# Designing a minibinder against a Bacillota DUF327 protein

The starting design is a 75-residue minibinder that lays its third and fourth helices against a helical face of the target, a DUF327 domain-containing protein from Bacillota. Every structure and binding outcome here comes from computation, not from experiment.

Target sequence: MERVRLITGLTRIATTGHGERATPATRVPFREQLARSHAMQFNERIDRALQEIDELGRRLTESLSQHDLQLYREAIGRLFRDLTHHMMEVRQNLEWDSYAWEQRTMVTIQRVDQRLEELARMVLEQEQDRLAILAAVDEIRGLLLDVRM

Starting design: MSKEEIIKKIEEVMEDLPPKPREELQKFKEIIEDADDMTLIGLFIQVSIYSKQFPNNPKHDELLKLIDEYLKENQ

Binder helix 3 supplies a row of hydrophobic side chains. M38 rests against target F80 and D113, I41 against F80, R81 and T84, F44 against T84, M87 and M88, and I45 against M106, I109 and Q110. At one end of the row, binder D37 forms a salt bridge with target R81. At the other, binder S51 hydrogen-bonds to target R91, while binder K52 reaches Y99, M106 and E102.

On binder helix 4, D61 pairs with target R91, L64 touches M88 and R91, and D68 lies against H85 and M88, hydrogen-bonding to the histidine. Binder L71 and the terminal Q75 both meet target R81.

Each trial makes one or more swaps in the working design, meaning the best design so far, and is judged against it.

## 1. F44->Y + D61->E

Predicted binding is much weaker with this pair of swaps. Before them, binder F44 sits against target T84, M87 and M88, and binder D61 forms a salt bridge with R91. The variant cannot be placed reliably on the target, so there are no new contacts to read.

Tyrosine adds a hydroxyl in largely nonpolar surroundings, while glutamate keeps the negative charge but extends it by one carbon. This trial cannot separate their effects, and neither swap is kept.

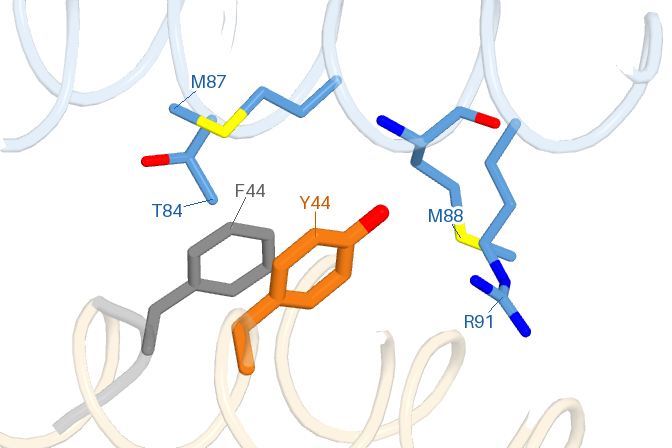
Binder swap F44->Y near target T84, M87, M88 and R91, with the old side chain in gray, the new one in orange and target residues in blue. These views use one predicted model apiece and draw its polar contacts as dashes; only those that persist from model to model count as bonds in the text.

## 2. F44->D

Aspartate at binder position 44 is predicted to impair binding severely, and no dependable pose emerges. The swap replaces a broad aromatic ring with a short, charged group. That probably leaves target M87 and M88 uncovered and puts a carboxylate where methionines cannot make up for the water it loses. F44 stays.

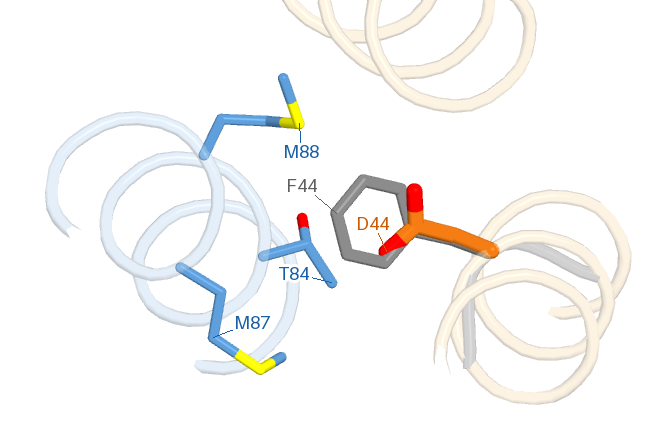
F44->D near target T84, M87 and M88, with the variant overlaid on the earlier design's pose.

## 3. S48->E + L71->E

This variant ranks far worse than the working design. Binder S48, on helix 3, only grazes target R91 and M106, while L71, on helix 4, leans on R81. Each glutamate might seem to offer a partner to an arginine, but the modelled complex is too uncertain to show either pairing. The loss cannot be assigned to one position from this trial, and both swaps are dropped.

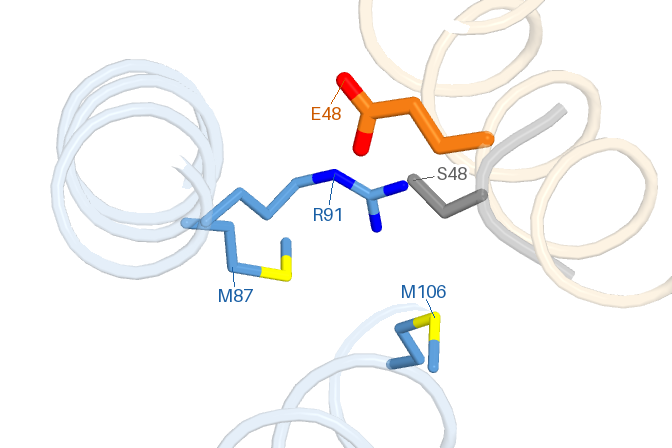
S48->E near target M87, R91 and M106, with the variant overlaid on the earlier design's pose.

## 4. L71->E

Made alone, L71->E leaves predicted binding much weaker. The binder leucine's contact with target R81 gives way to a complex with no trustworthy pose. This swap is therefore enough to account for trial 3, which leaves the effect of S48->E unknown.

A nearby arginine does not guarantee that an acid will suit a position. Target R81 already pairs with binder D37, so a second carboxylate may have little to gain, though the contacts cannot confirm this. L71 stays.

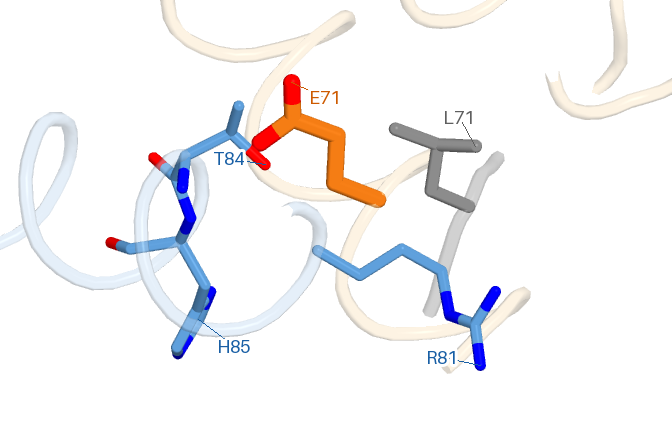
L71->E near target R81, T84 and H85, with the variant overlaid on the earlier design's pose.

## 5. L64->M

The methionine variant ranks worse. Binder M64 touches target M88 and R91 just as the leucine does, but the binder shifts on the target. Its I45 leaves I109 and picks up E102 and T105, and its S48 gains a hydrogen bond to E102.

Branched leucine may hold helix 4 in position better than the longer, more flexible methionine. A swap can keep its own partners and still disturb contacts on another helix. The working design keeps L64.

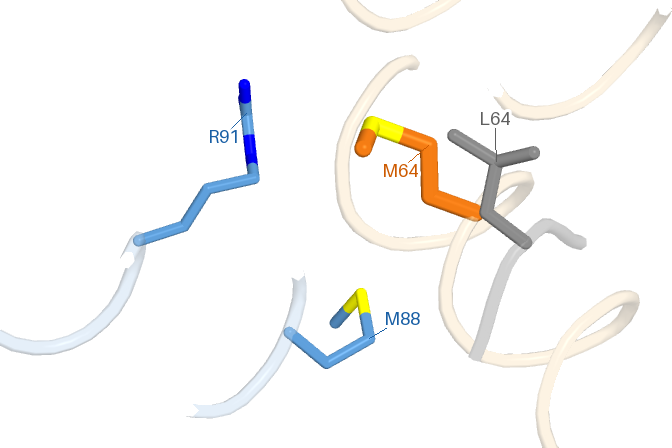
L64->M beside target M88 and R91.

## 6. L71->N

Predicted binding is essentially unchanged. Binder N71 rests against target R81 as the leucine does, so this position does not strictly need a hydrophobic side chain. Set beside trial 4, the result suggests that glutamate's charge or extra length is the difficulty, more than polarity itself. With no gain, the swap is not carried forward.

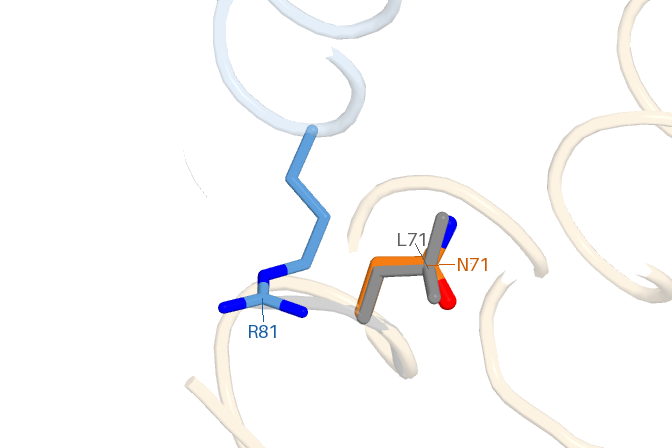
L71->N beside target R81, with the old binder overlaid on the new pose.

## 7. D61->Q

D61->Q ranks about level with the working design. The salt bridge from binder D61 to target R91 becomes a hydrogen bond from the neutral glutamine. A polar partner apparently serves R91 about as well as a charged one, perhaps because water weakens ion pairs near the edge of an interface. D61 remains.

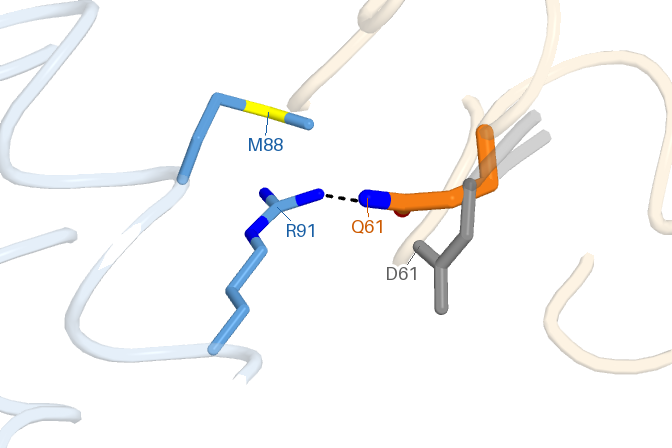
D61->Q near target M88 and R91.

## 8. K52->E

Reversing this charge makes little difference to predicted binding. Binder K52, on helix 3, touches target Y99 and M106 and forms a salt bridge with E102, but also sits close to the positive R91. Glutamate gives up those contacts, hydrogen-bonds to Q103 and lies near the negative E102.

Either residue has a like-charged neighbor, so gains and losses plausibly cancel on this mixed surface. The working design keeps K52.

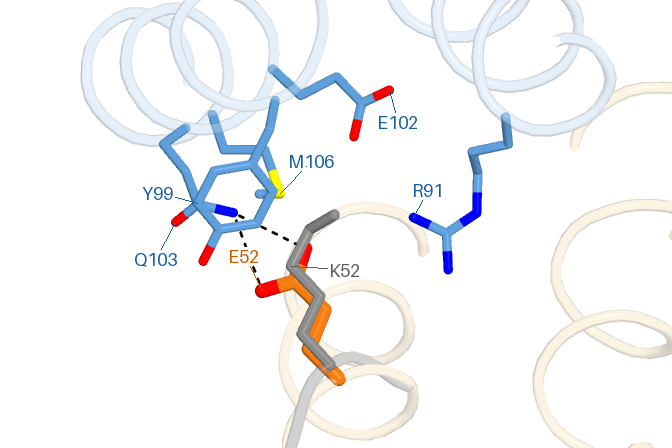
K52->E among target R91, Y99, E102, Q103 and M106.

## 9. F44->Y

On its own, the tyrosine is predicted to impair binding greatly. Binder Y44 still lies against target T84 and M87 and forms hydrogen bonds to the backbone at T84 and M88, but it loses phenylalanine's nonpolar contact with M88.

Backbone groups in a helix mostly have partners already, so the new bonds may not repay the cost of burying a hydroxyl. Together with the aspartate result, this points to a site that prefers a purely nonpolar ring. F44->Y could also explain trial 1 without any contribution from D61->E. F44 is retained.

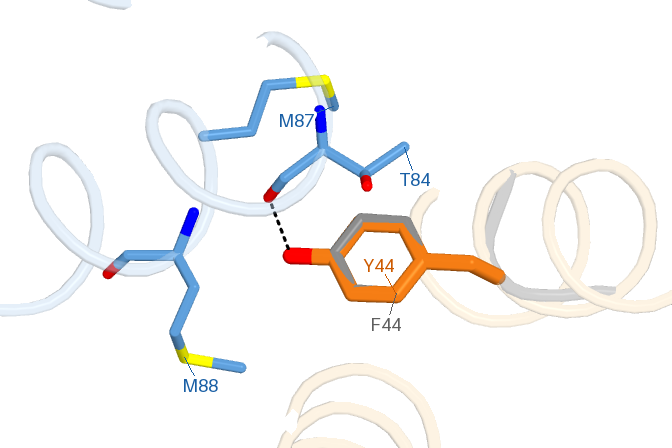
F44->Y beside target T84, M87 and M88, with the old binder overlaid on the new pose.

## 10. L64->N + L71->Q

With both helix 4 leucines turned into amides, the design ranks far worse. The originals cover target M88 and R91 from position 64 and R81 from position 71, and the variant has no well-defined pose.

The tolerance for asparagine at 71 makes the loss of hydrophobic bulk at 64 a reasonable suspect. However, glutamine is as long as the poorly ranked glutamate, and neither swap is tested alone here. Both are discarded.

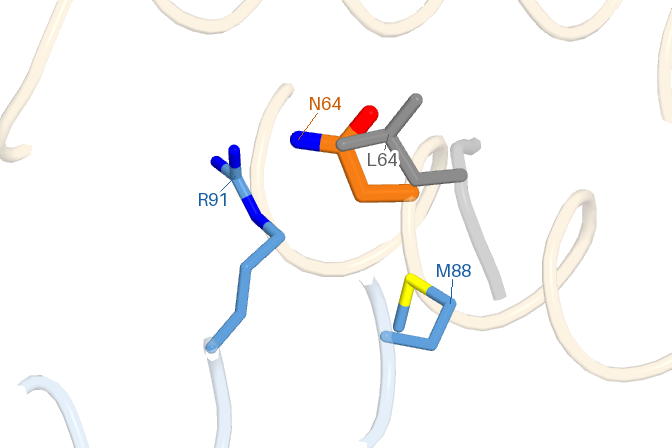
L64->N near target M88 and R91, with the variant overlaid on the earlier design's pose.

## 11. D68->K

Predicted binding is far weaker with lysine at binder position 68. The aspartate hydrogen-bonds to target H85 and fits against H85 and M88, whereas the variant yields no credible placement. Lysine is longer, positive and unable to accept a hydrogen bond, so it probably cannot reproduce that close polar fit. D68 stays.

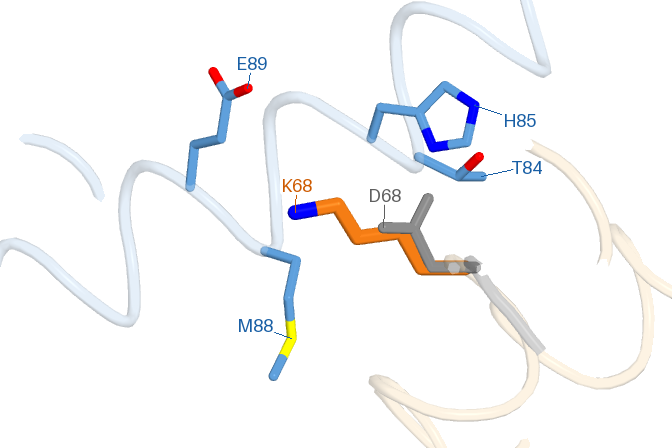
D68->K near target T84, H85, M88 and E89.

## 12. I45->V

I45->V is predicted to improve binding. Valine is one carbon smaller than isoleucine, yet it meets the same target residues from helix 3: M106, I109 and Q110. Elsewhere, binder I49 gains a contact with M106, and binder Q75 loses its contact with R81.

The smaller side chain may let the helix settle more comfortably while keeping this patch covered, which would fit the new I49 contact. The working design now carries V45.

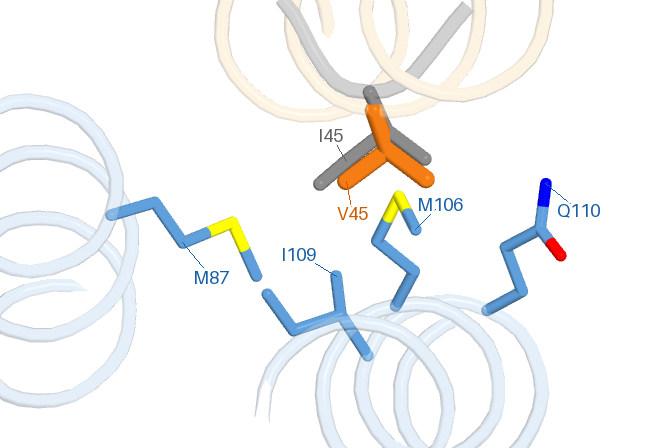
I45->V among target M87, M106, I109 and Q110.

## 13. D68->L

Leucine at position 68 ranks far worse than the new working design. It touches target T84, H85 and M88, but cannot make the aspartate's hydrogen bond to H85. Binder K65 gains a contact with M88, while binder L71 comes away from R81.

Both lysine and leucine remove the hydrogen-bond acceptor facing H85, and both carry a large predicted cost. The likely lesson is that extra nonpolar contact does not replace this polar interaction. D68 is kept.

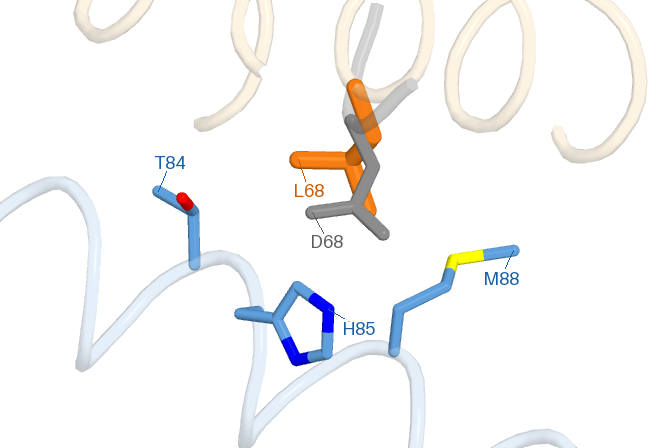
D68->L beside target T84, H85 and M88.

## 14. M38->F

Predicted binding is stronger with phenylalanine near the start of helix 3. In the working design, binder M38 touches only target F80. The ring keeps that contact and spreads across R73, I76, G77 and L116. Binder D36 also gains a salt bridge with R73, while binder I41 loses touch with R81.

Target G77 has no side chain, which probably leaves a hollow, bordered by nonpolar residues, that a flat ring fills better than methionine does. F38 joins V45 in the working design.

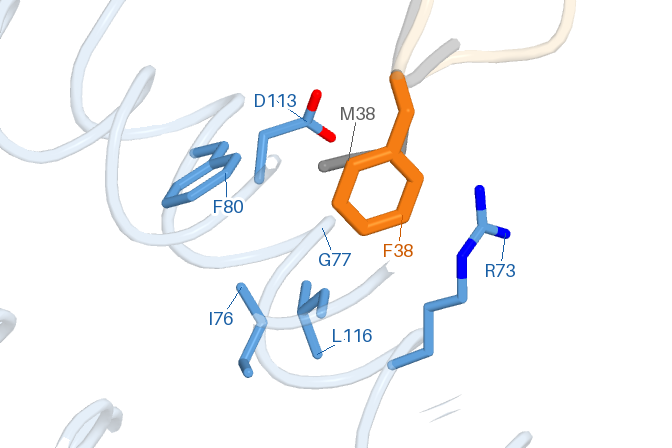
M38->F among target R73, I76, G77, F80, D113 and L116.

## 15. I31->V + I41->A

Together these swaps are predicted to impair binding substantially. Binder position 31, on helix 2, has no lasting contact with the target as either residue, and A41 still touches target F80 as the isoleucine does. The pose shifts, bringing binder F38 against D113 and binder K72 against H85.

These contacts do not explain the loss. Shrinking two hydrophobic side chains might loosen the binder's own fold or leave a gap at the interface, but the effects cannot be separated. Neither swap is adopted.

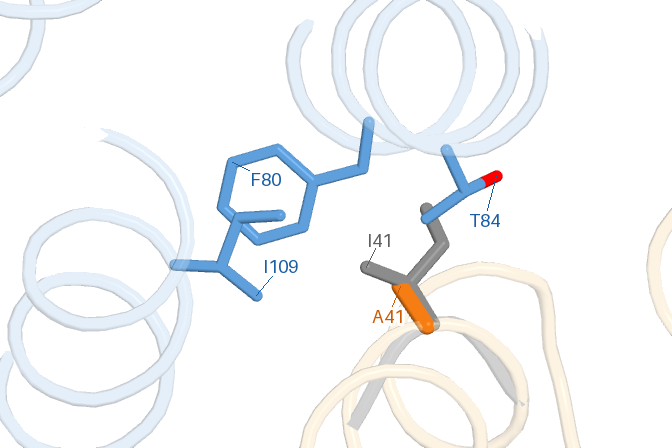
I41->A near target F80, T84 and I109, with the old binder overlaid on the new pose.

## 16. I41->A + G42->L

This pair ranks better than the working design. Binder A41 keeps the contact with target F80, and L42 reaches D113, where glycine makes no stable contact. Binder D37 settles against G77 and R81, and F38 extends to D113. Farther along, binder S51 loses its hydrogen bond to R91, and the salt bridges from binder K52 to E102 and from D61 to R91 disappear.

Moving bulk from position 41 to 42 may seat this end of helix 3 more closely, and both alanine and leucine favor a helix. Since I41->A also appears in the much weaker prediction of trial 15, its value may depend on its partner. The gain belongs to the pair, and both swaps are carried forward.

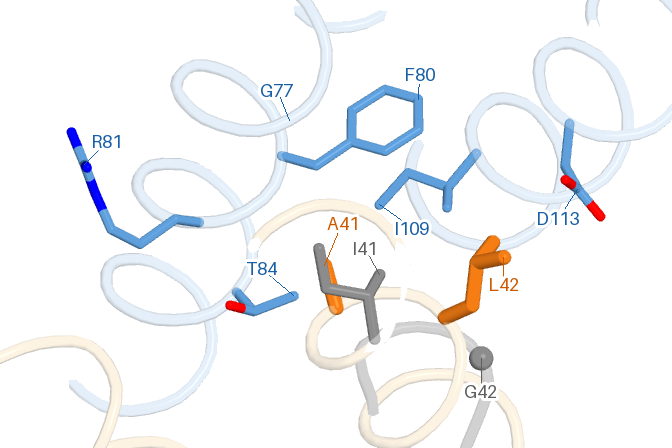
I41->A + G42->L among target G77, F80, R81, T84, I109 and D113.

## The resulting design

The best design overall carries M38->F + I41->A + G42->L + I45->V, all on helix 3. It ranks far better than the starting design, and its interface is predicted with confidence.

Final design: MSKEEIIKKIEEVMEDLPPKPREELQKFKEIIEDADDFTLALLFVQVSIYSKQFPNNPKHDELLKLIDEYLKENQ

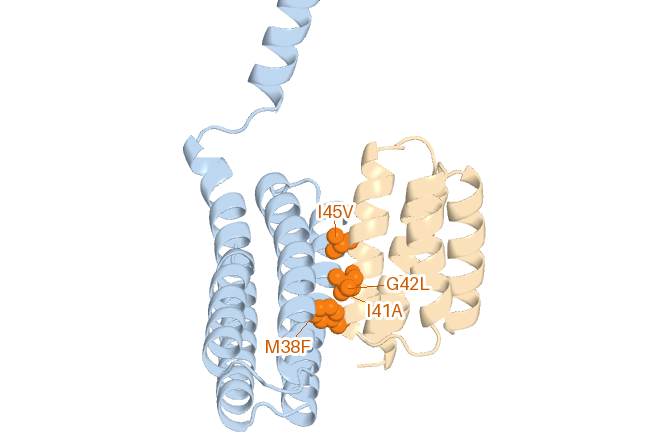
The whole final complex, with the target in pale blue, the binder in pale orange and the side chains that differ from the start as orange spheres.

## What this target wants from a binder

The predictions favor a closely fitted hydrophobic row on binder helix 3. Position 38 suits an aromatic ring over target I76, G77, F80 and L116. Position 44 favors phenylalanine against T84, M87 and M88, and position 45 a compact valine against M106, I109 and Q110. Alanine at 41 is supported only together with leucine at 42.

Around that row, the clearest polar preference is for aspartate at binder position 68, hydrogen-bonded to target H85. In the final model, binder D36 and T39 also engage target R73, D37 pairs with R81, and S48 hydrogen-bonds to R91, though their individual worth is not established. Positions 52 and 61 appear more forgiving, since each loses its salt bridge in a single swap at little predicted cost. Position 71 accepts leucine or asparagine.

The predictions argue against tyrosine or aspartate at binder position 44, lysine or leucine at 68, glutamate at 71 and, less strongly, methionine at 64. They also disfavor the pairs L64->N + L71->Q and I31->V + I41->A. Overall, they reward adjusting the size and shape of nonpolar side chains on helix 3 more than adding charges beside the target's arginines.